# A nanobody against the strand surface of LptC

The binder covered a patch of β-strands and neighbouring loops on LptC, the periplasmic protein of the LPS export ABC transporter from Flavobacteriaceae. This surface mixed aromatic rings with acidic side chains and loop-borne lysines.

Target sequence: MSLAILISCGNEQNYSARQTTELIPAGIAEKIEVKYTDSARIKAILFADKMLDYSNVKYPFNDFPEGVNVVVFDEDKNKNFIEADYAIAYSKTGLIDLRGNVKITSHNGTVMTTPQLYYDQKLNWFFTEYRFKVVDENQSVFEGIGVDFDSEFKTMNAHQNRGVIKGTDSADL

Starting nanobody (VHH): QVQLVESGGGLVQAGGSLRLSCAASGFTFSSALMAWYRQAPGKEREWVAAITSRLGFTKYADSVKGRFTISRDNAKNTVYLQMNSLKPEDTAVYYCYVADGDEYWGQGTQVTVSA

Modelled complex:
């Protein structure tokens, strides 16, 4: 089976030979727990079974091929949970791309699902341009294509949405 | 090579409007998150607005929400910032920004709002 064509460092001059070679990470970590803090307060904890560290390439990133579980703490120290089958964290920009059965469970019981979610760490901004579904604590269902929200989960901007009052067909809210 | 070139800055009276443009090249514009930042004298650079690549979702800093509008034209590789109801505290150098594997900044354009 042929290896995938990958680009390593941007200064390589033998690009075609390097393009037939699988990208080799600078490091591999297993069973990791990463704590993110701000002003001595833990903001999030990321759990992953495997991380591939690609700090050795022009645009460094961490690859989480076996998925991630993240606990995000809001200002009131409530826990909100994010899980995904796969993630890429871009080291220089702080952008995280979460993919595959992304599920967000808020502390008040609201559950959001989507196939893909971006988290921009610099802006504390979650967004997806794919379909999403939200089921709130009262079993009301909201669906749409494209949604954005912040890490406090207090404001969501849905762009093409449908609302379903519990026990009824879809309804606008 | 990534290049971001801002234009449209200038001097305007409070309550006035300006439209900034940022012409972009050297990366796949239609797949990139674009943003505007600003830096007032003696202050840290602060985020102003951001826009997503495909569907154009926008986010604004609280200080400009309702007054500024970010937009993009993927056919022209250009991002815009429409600034309305300008206030003296909006006086700053405004920078175009892109995250595309790395962070890239324009050289900035001066906006001065007189009382």
């Amino acid at each position: 089976m042929s290896l995938a064509i990958l680009i390593s460092c941007g200064n390589e001059q033998n690009y075609s030979a390097r393009q037939t070679t699988e990208l080799i990470p600078a490091g591999i970590a297993e069973k990791i727990e990463v704590k993110y803090t701000d002003s001595a307060r833990i903001k999030a904890i990321l759990f992953a079974d495997k991380m591939l560290d690609y700090s050795n390439v022009k645009y460094p990133f961490n690859d989480f091929p076996e998925g991630v579980n993240v606990v995000v703490f809001d200002e009131d120290k409530n826990k909100n949970f994010i899980e995904a089958d796969y993630a890429i964290a871009y080291s220089k920009t702080g952008l995280i791309d979460l993919r595959g059965n992304v599920k967000i469970t808020s502390h008040n019981g609201t559950v959001m699902t989507t196939p893909q979610l971006y988290y921009d760490q610099k802006l504390n901004w979650f967004f997806t341009e794919y379909r999403f579904k939200v089921v709130d604590e009262n079993q009301s269902v909201f669906e749409g294509i494209g949604v954005d929200f912040d890490s406090e989960f207090k404001t969501m901007n849905a762009h093409q949405n449908r609302g379903v009052i519990k026990g009824t067909d879809s309804a606008d809210l | 090579q990534v290049q971001l070139v801002e234009s449209g800055g200038g001097l305007v009276q409070a309550g006035g409007s300006l439209r900034l443009s940022c012409a972009a090249s050297g990366f796949t514009f239609s797949s990139a998150l674009m943003a505007w930042y600003r830096q007032a004298p003696g202050k840290e650079r602060e985020w102003v607005a951001a826009i997503t690549s495909r569907l154009g979702f926008t986010k604004y800093a609280d200080s400009v929400k309702g007054r500024f509008t970010i937009s993009r034209d993927n056919a022209k590789n250009t991002v815009y910032l429409q600034m309305n109801s300008l206030k003296p505290e909006d006086t700053a150098v405004y920078y175009c920004y892109v995250a595309d594997g790395d962070e890239y900044w324009g050289q900035g354009t001066q906006v001065t709002v007189s009382a």

Every effect was inferred by comparing modelled interfaces, so structures and outcomes alike were computed rather than measured. Numbering ran sequentially along each chain, with no antibody scheme.

At the start, the binder's CDR2 lay across target Trp125, Phe127 and Glu129, while CDR3 met target Tyr59, Lys92, Thr93 and Lys122. Each design was built from, and compared with, the incumbent, the best design so far.

## CDR2 around target Glu129

There was reason to expect that Ser53→Asp weakened binding. Binder Ser53 had only grazed target Glu129, and the variant could not be placed reliably on the target. Repulsion between neighbouring carboxylates was a plausible cause.

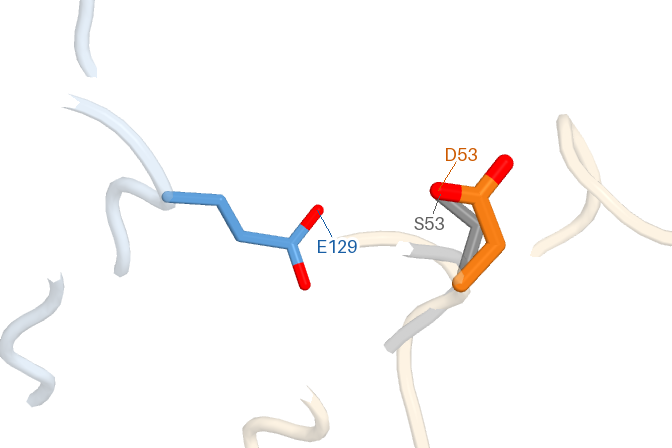
Ser53→Asp overlaid on the earlier pose beside target Glu129, with the old side chain gray, the new one orange and the target blue. Here and below, any dashes link polar atoms that lie close in one sampled model; a bond that most other predictions lack is treated as absent in the text.

Following Leu55→Lys, predicted binding was reduced. Binder Leu55 had rested against target Glu129 and hydrogen-bonded to it through the backbone. Although lysine can pair with glutamate, no dependable pose emerged, suggesting that nonpolar packing mattered more here.

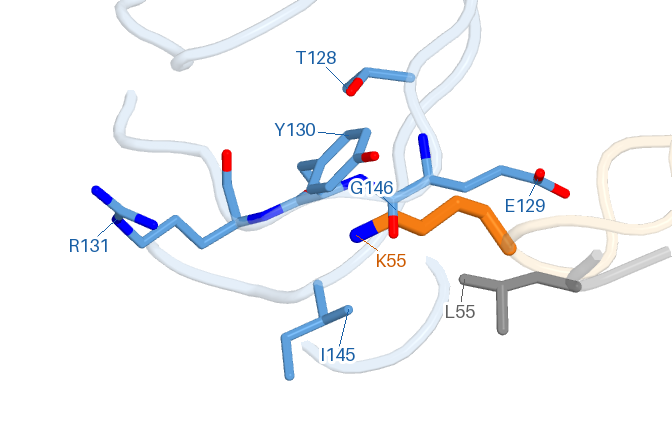
Leu55→Lys on the earlier pose, near target Glu129, Ile145 and Gly146.

The Thr52→Ile variant seemed, in the model, to bind less strongly than the incumbent. Binder Thr52 had touched target Trp125 and Phe127 while hydrogen-bonding to Glu129. Isoleucine kept the branched shape but lacked the hydroxyl, perhaps explaining why its placement became uncertain.

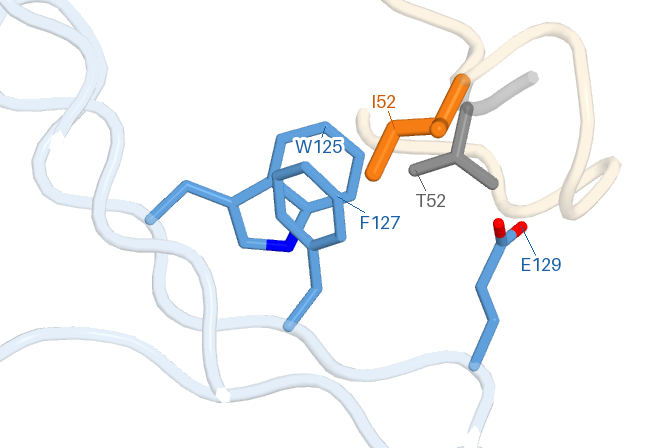
Thr52→Ile on the earlier pose, with target Trp125, Phe127 and Glu129.

## CDR1 and CDR3

Swapping in Ser30→Asp was predicted to leave a stronger binder, and this design became the incumbent. Neither residue contacted the target steadily. Elsewhere, binder Leu33 gained packing against target Trp125 and Phe127, while binder Arg54 lost a hydrogen bond to the backbone of target Glu129. The benefit was presumably indirect, through a shift in seating.

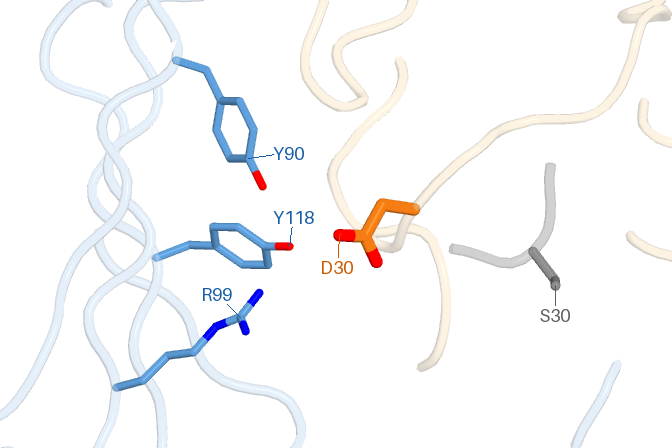
Ser30→Asp near target Tyr90, Arg99 and Tyr118, with the old binder laid onto the new pose.

Ser31→Ile with Gly101→Met was expected to make binding neither stronger nor weaker. Binder position 31 lost its hydrogen bonds to target Tyr118 and Glu129, whereas binder Met101 settled against target Tyr59 and Tyr90, which glycine had hardly reached. Gains and losses may have cancelled, and neither substitution was kept.

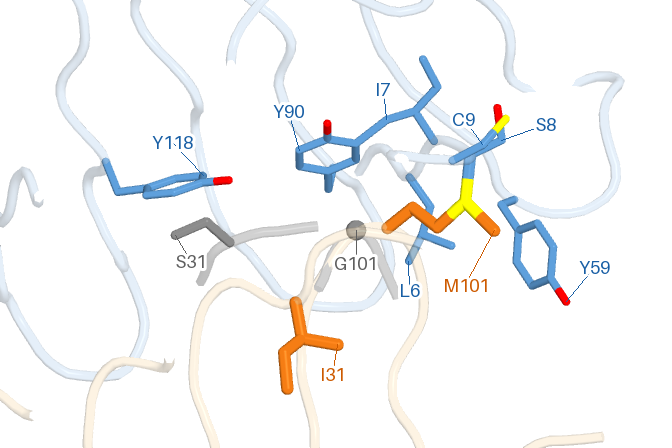
Ser31→Ile and Gly101→Met, with target Tyr59, Tyr90 and Tyr118.

After Glu103→Phe, computed binding fell sharply. Binder Glu103 had formed a salt bridge with target Lys122, and the variant found no convincing pose. An uncharged ring probably suited this lysine-bearing edge poorly.

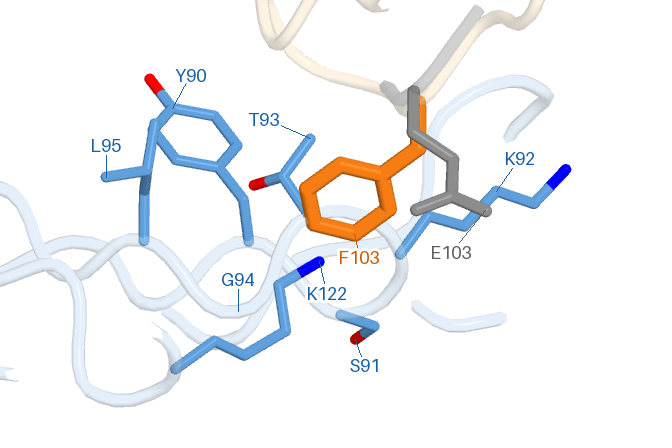
Glu103→Phe on the earlier pose, near target Lys92, Thr93 and Lys122.

## CDR2 toward target Asp148 and His159

The Phe57→Gly variant appeared, as modelled, to bind more strongly than the incumbent, and replaced it. Binder Phe57 had lain against target Gly146, Val147 and Asp148, whereas glycine merely brushed the surface. Binder Ser53 gained a hydrogen bond to target Glu129, and binder Glu103 gained contact with target Lys92. Removing the ring may have let the loop settle better.

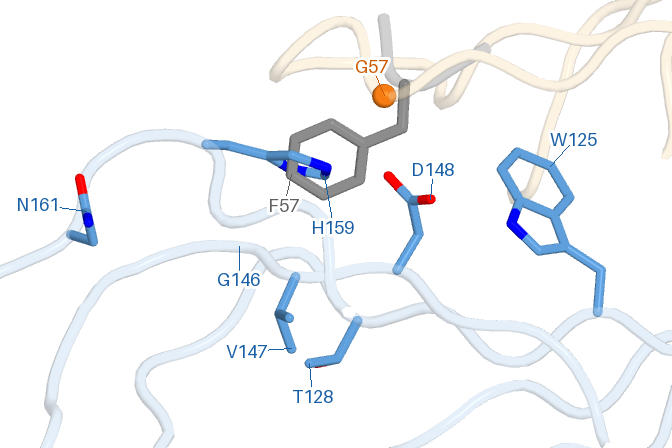
Phe57→Gly, with target Trp125, Gly146, Val147, Asp148 and His159.

Introducing Leu55→Lys into this new incumbent left a weaker predicted binder. The backbone hydrogen bond to target Glu129 survived, as did packing against Glu129 and His159, but contact with target Ile145 disappeared. That hydrophobic partner probably favored leucine over a charged chain.

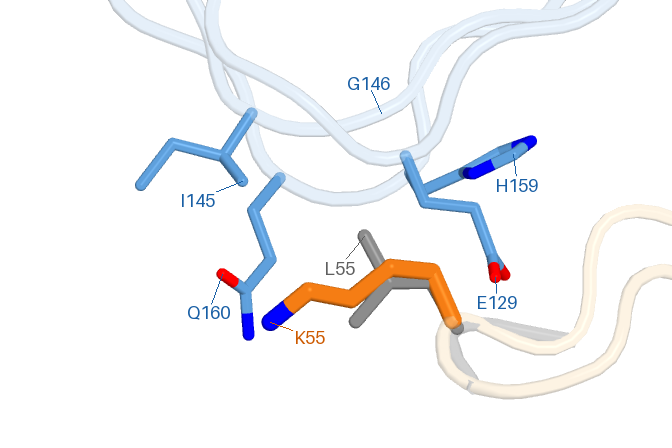
Leu55→Lys, with target Glu129, Ile145 and His159.

There was no reason to expect much change in binding from Thr58→Lys, and it was not retained. Both side chains only skimmed target Trp125 and Asp148. Binder Ser53 lost its hydrogen bond to target Glu129, apparently at little cost.

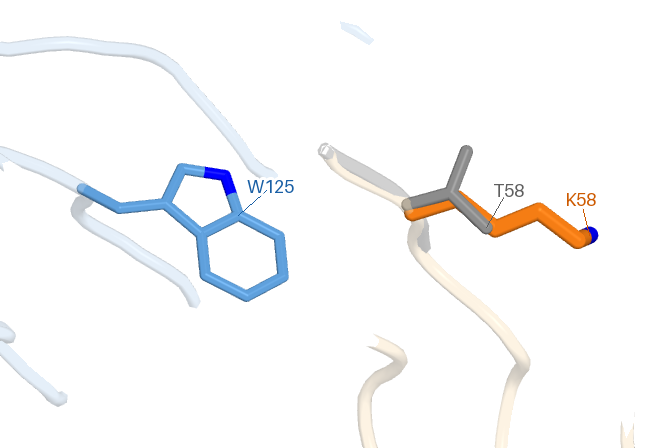
Thr58→Lys beside target Trp125.

## CDR3 along target Tyr90 and Thr93

Following Gly101→Glu, predicted binding was essentially unaltered, so the incumbent stood. The glutamate leaned on target Tyr90, which glycine had scarcely touched, and binder Leu33 reached target Asp120. These added contacts brought no evident advantage.

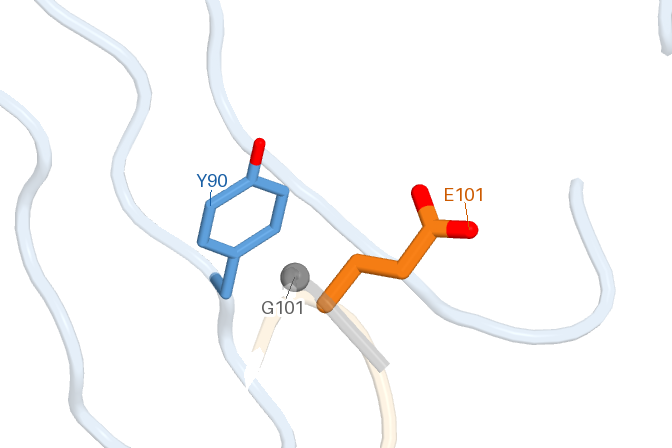
Gly101→Glu beside target Tyr90.

The Tyr97→Asp variant seemed, by prediction, to bind far less strongly than the incumbent, and had no reliable pose. Binder Tyr97 had made only glancing contact with target Thr93, too little to explain the loss. It had hydrogen-bonded to target Lys122 in the starting design, however, and its ring may have supported CDR3.

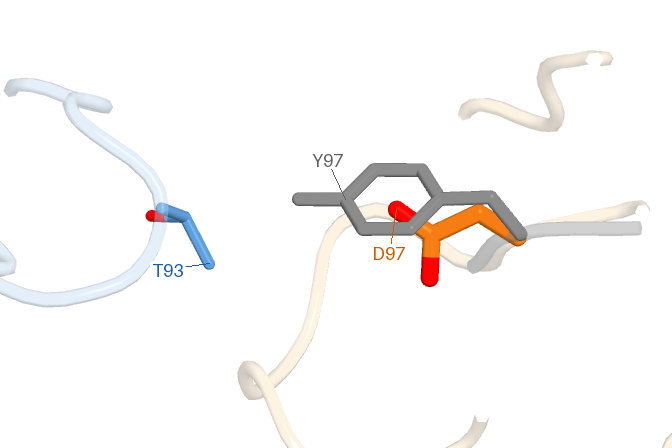
Tyr97→Asp on the earlier pose, beside target Thr93.

Swapping in Gly101→Asn and Glu103→Tyr together gave a weaker binder in the model. Binder Asn101 gained packing against target Tyr90, while binder Tyr103 kept the contacts with target Lys92 and Thr93 and added Tyr59. Losing negative charge near the target's lysines would fit both this result and the phenylalanine one, although neither substitution here was tested alone.

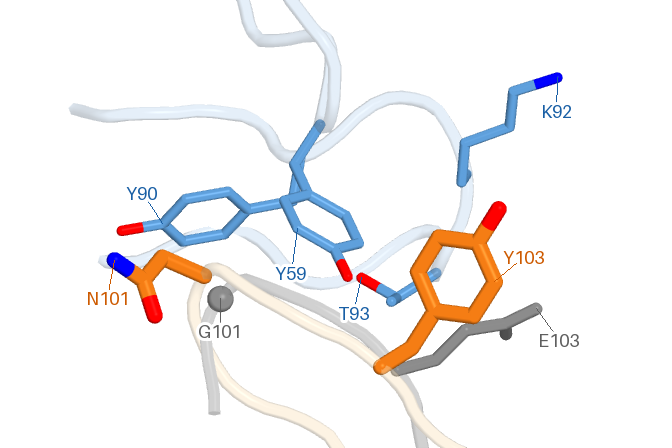
Gly101→Asn and Glu103→Tyr, with target Tyr59, Tyr90, Lys92 and Thr93.

## CDR2 and CDR3 across the patch

Combining Thr58→Lys with Gly101→Glu was expected to leave binding much as it was. Binder Lys58 remained peripheral, binder Glu101 again met target Tyr90, and the backbone of binder Asp100 gained a hydrogen bond to target Thr93. As with each substitution separately, the incumbent stayed.

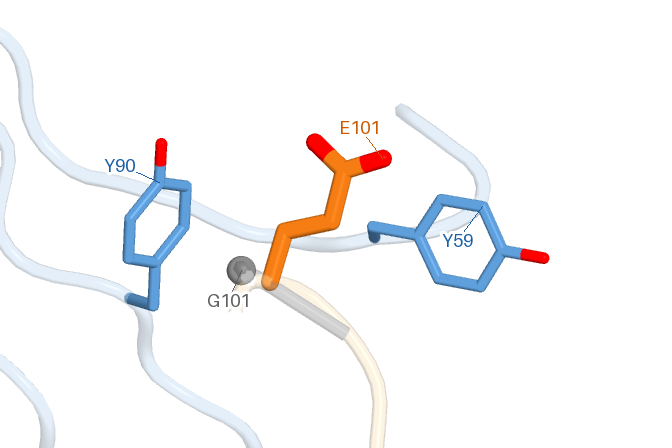
Gly101→Glu in the paired design, beside target Tyr90.

Following Ser53→Trp with Gly101→Glu, predicted binding was enhanced, and both were carried forward. Binder Trp53 gave up serine's hydrogen bond to target Glu129 and only grazed that residue. In CDR3, Glu101 rested on target Tyr90, the Asp100 backbone bonded to target Thr93, and Asp102 gained a hydrogen bond to target Tyr59 and a salt bridge with target Lys92. Because Gly101→Glu alone had been neutral, tryptophan appeared necessary for the gain, perhaps acting indirectly or jointly with the glutamate.

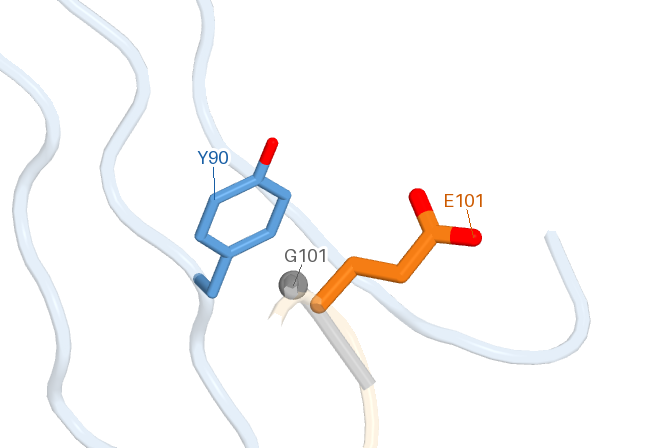
Gly101→Glu, shown with target Tyr90.

## CDR2 over target Trp125 and its neighbours

The Gly57→Thr variant appeared in the model to bind far less strongly than the incumbent. Threonine pressed against target Trp125, Asp148 and His159, all of which glycine had only brushed, and hydrogen-bonded to His159. Meanwhile, binder Leu55 lost its contact with that histidine. Since phenylalanine had also fared worse than glycine, the loop probably needed either free space or glycine's backbone flexibility.

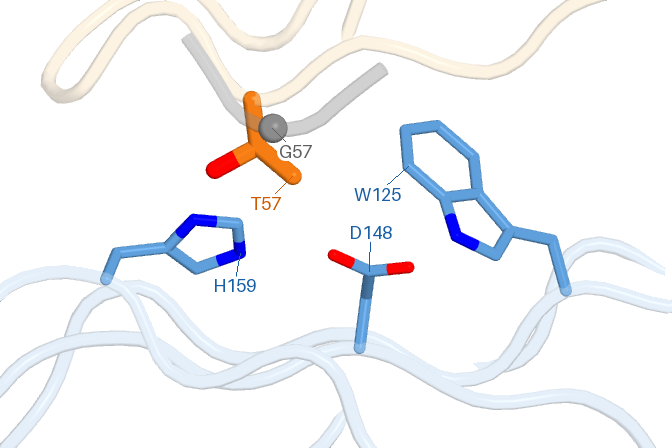
Gly57→Thr, with target Trp125, Asp148 and His159.

Putting in Thr52→Arg was predicted to leave a much weaker binder. Arginine still touched target Trp125 and Phe127 and formed a salt bridge with target Asp120, while binder Arg54 formed another with target Glu129. However, the hydrogen bonds that binder Thr52, Arg54 and Leu55 had made to Glu129 were lost. New charge pairs apparently could not replace that close-fitting network.

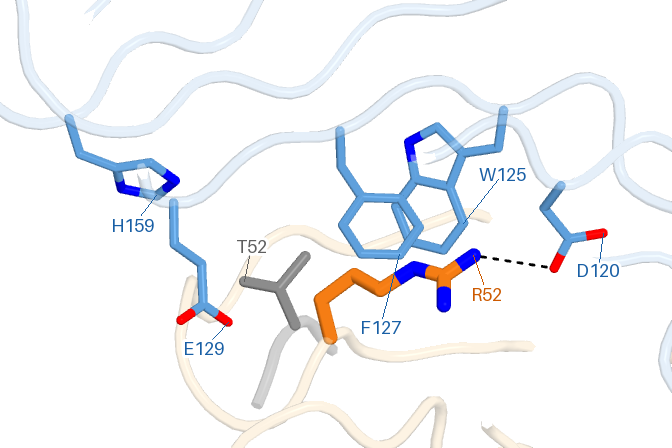
Thr52→Arg, with target Asp120, Trp125, Phe127 and Glu129.

There was reason to expect much weaker binding from Leu55→Asp. Binder Leu55 had nestled against target Glu129, Ile145 and His159, and the variant could not be positioned with confidence. Aspartate likely both removed hydrophobic packing and set a negative charge beside the target's glutamate.

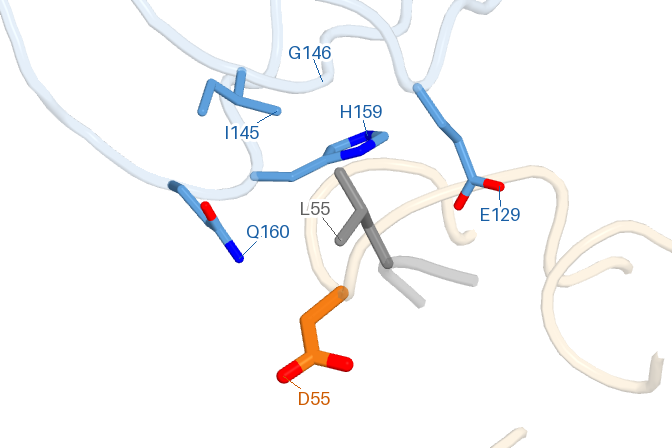
Leu55→Asp on the earlier pose, with target Glu129, Ile145 and His159.

## The interface as a whole

The best design carried Ser30→Asp, Ser53→Trp, Phe57→Gly and Gly101→Glu. It was predicted to bind far better than the starting nanobody, with a confidently modelled interface.

Final sequence: QVQLVESGGGLVQAGGSLRLSCAASGFTFDSALMAWYRQAPGKEREWVAAITWRLGGTKYADSVKGRFTISRDNAKNTVYLQMNSLKPEDTAVYYCYVADEDEYWGQGTQVTVSA

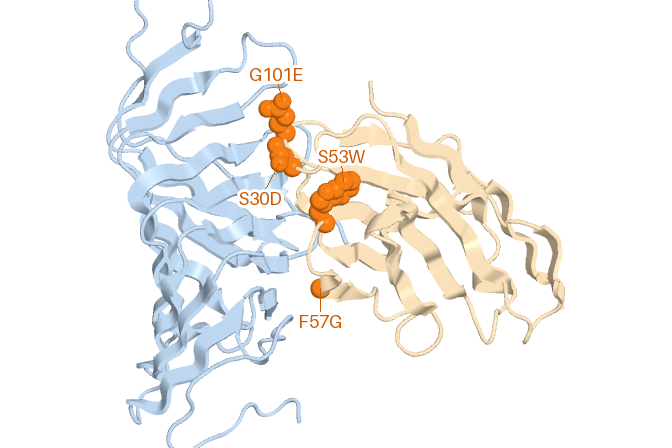
The whole final complex, with the target pale blue, the binder pale orange and side chains differing from the start as orange spheres.

The predictions favored a CDR2 that held target Glu129 through hydrogen bonds, from the hydroxyl of Thr52 and the backbone at positions 54 and 55. They preferred hydrophobic leucine at binder position 55, against target Ile145, and glycine at 57. Binder Ala32, Leu33, Ala50, Thr52 and Lys59 covered the target's aromatic patch of Tyr118, Trp125 and Phe127. Binder Asp30, and Trp53 in company with Glu101, seemed to help indirectly.

In CDR3, the predictions favored tyrosine at 97, hydrogen-bonded to target Lys122, and acidic side chains at 102 and 103 near target Lys92. Binder positions 58 and 101 were more tolerant. The changes to avoid were aspartate at 53 or 97, either charge at 55, isoleucine or arginine at 52, a side chain at 57 and an aromatic ring at 103, even where these added contacts.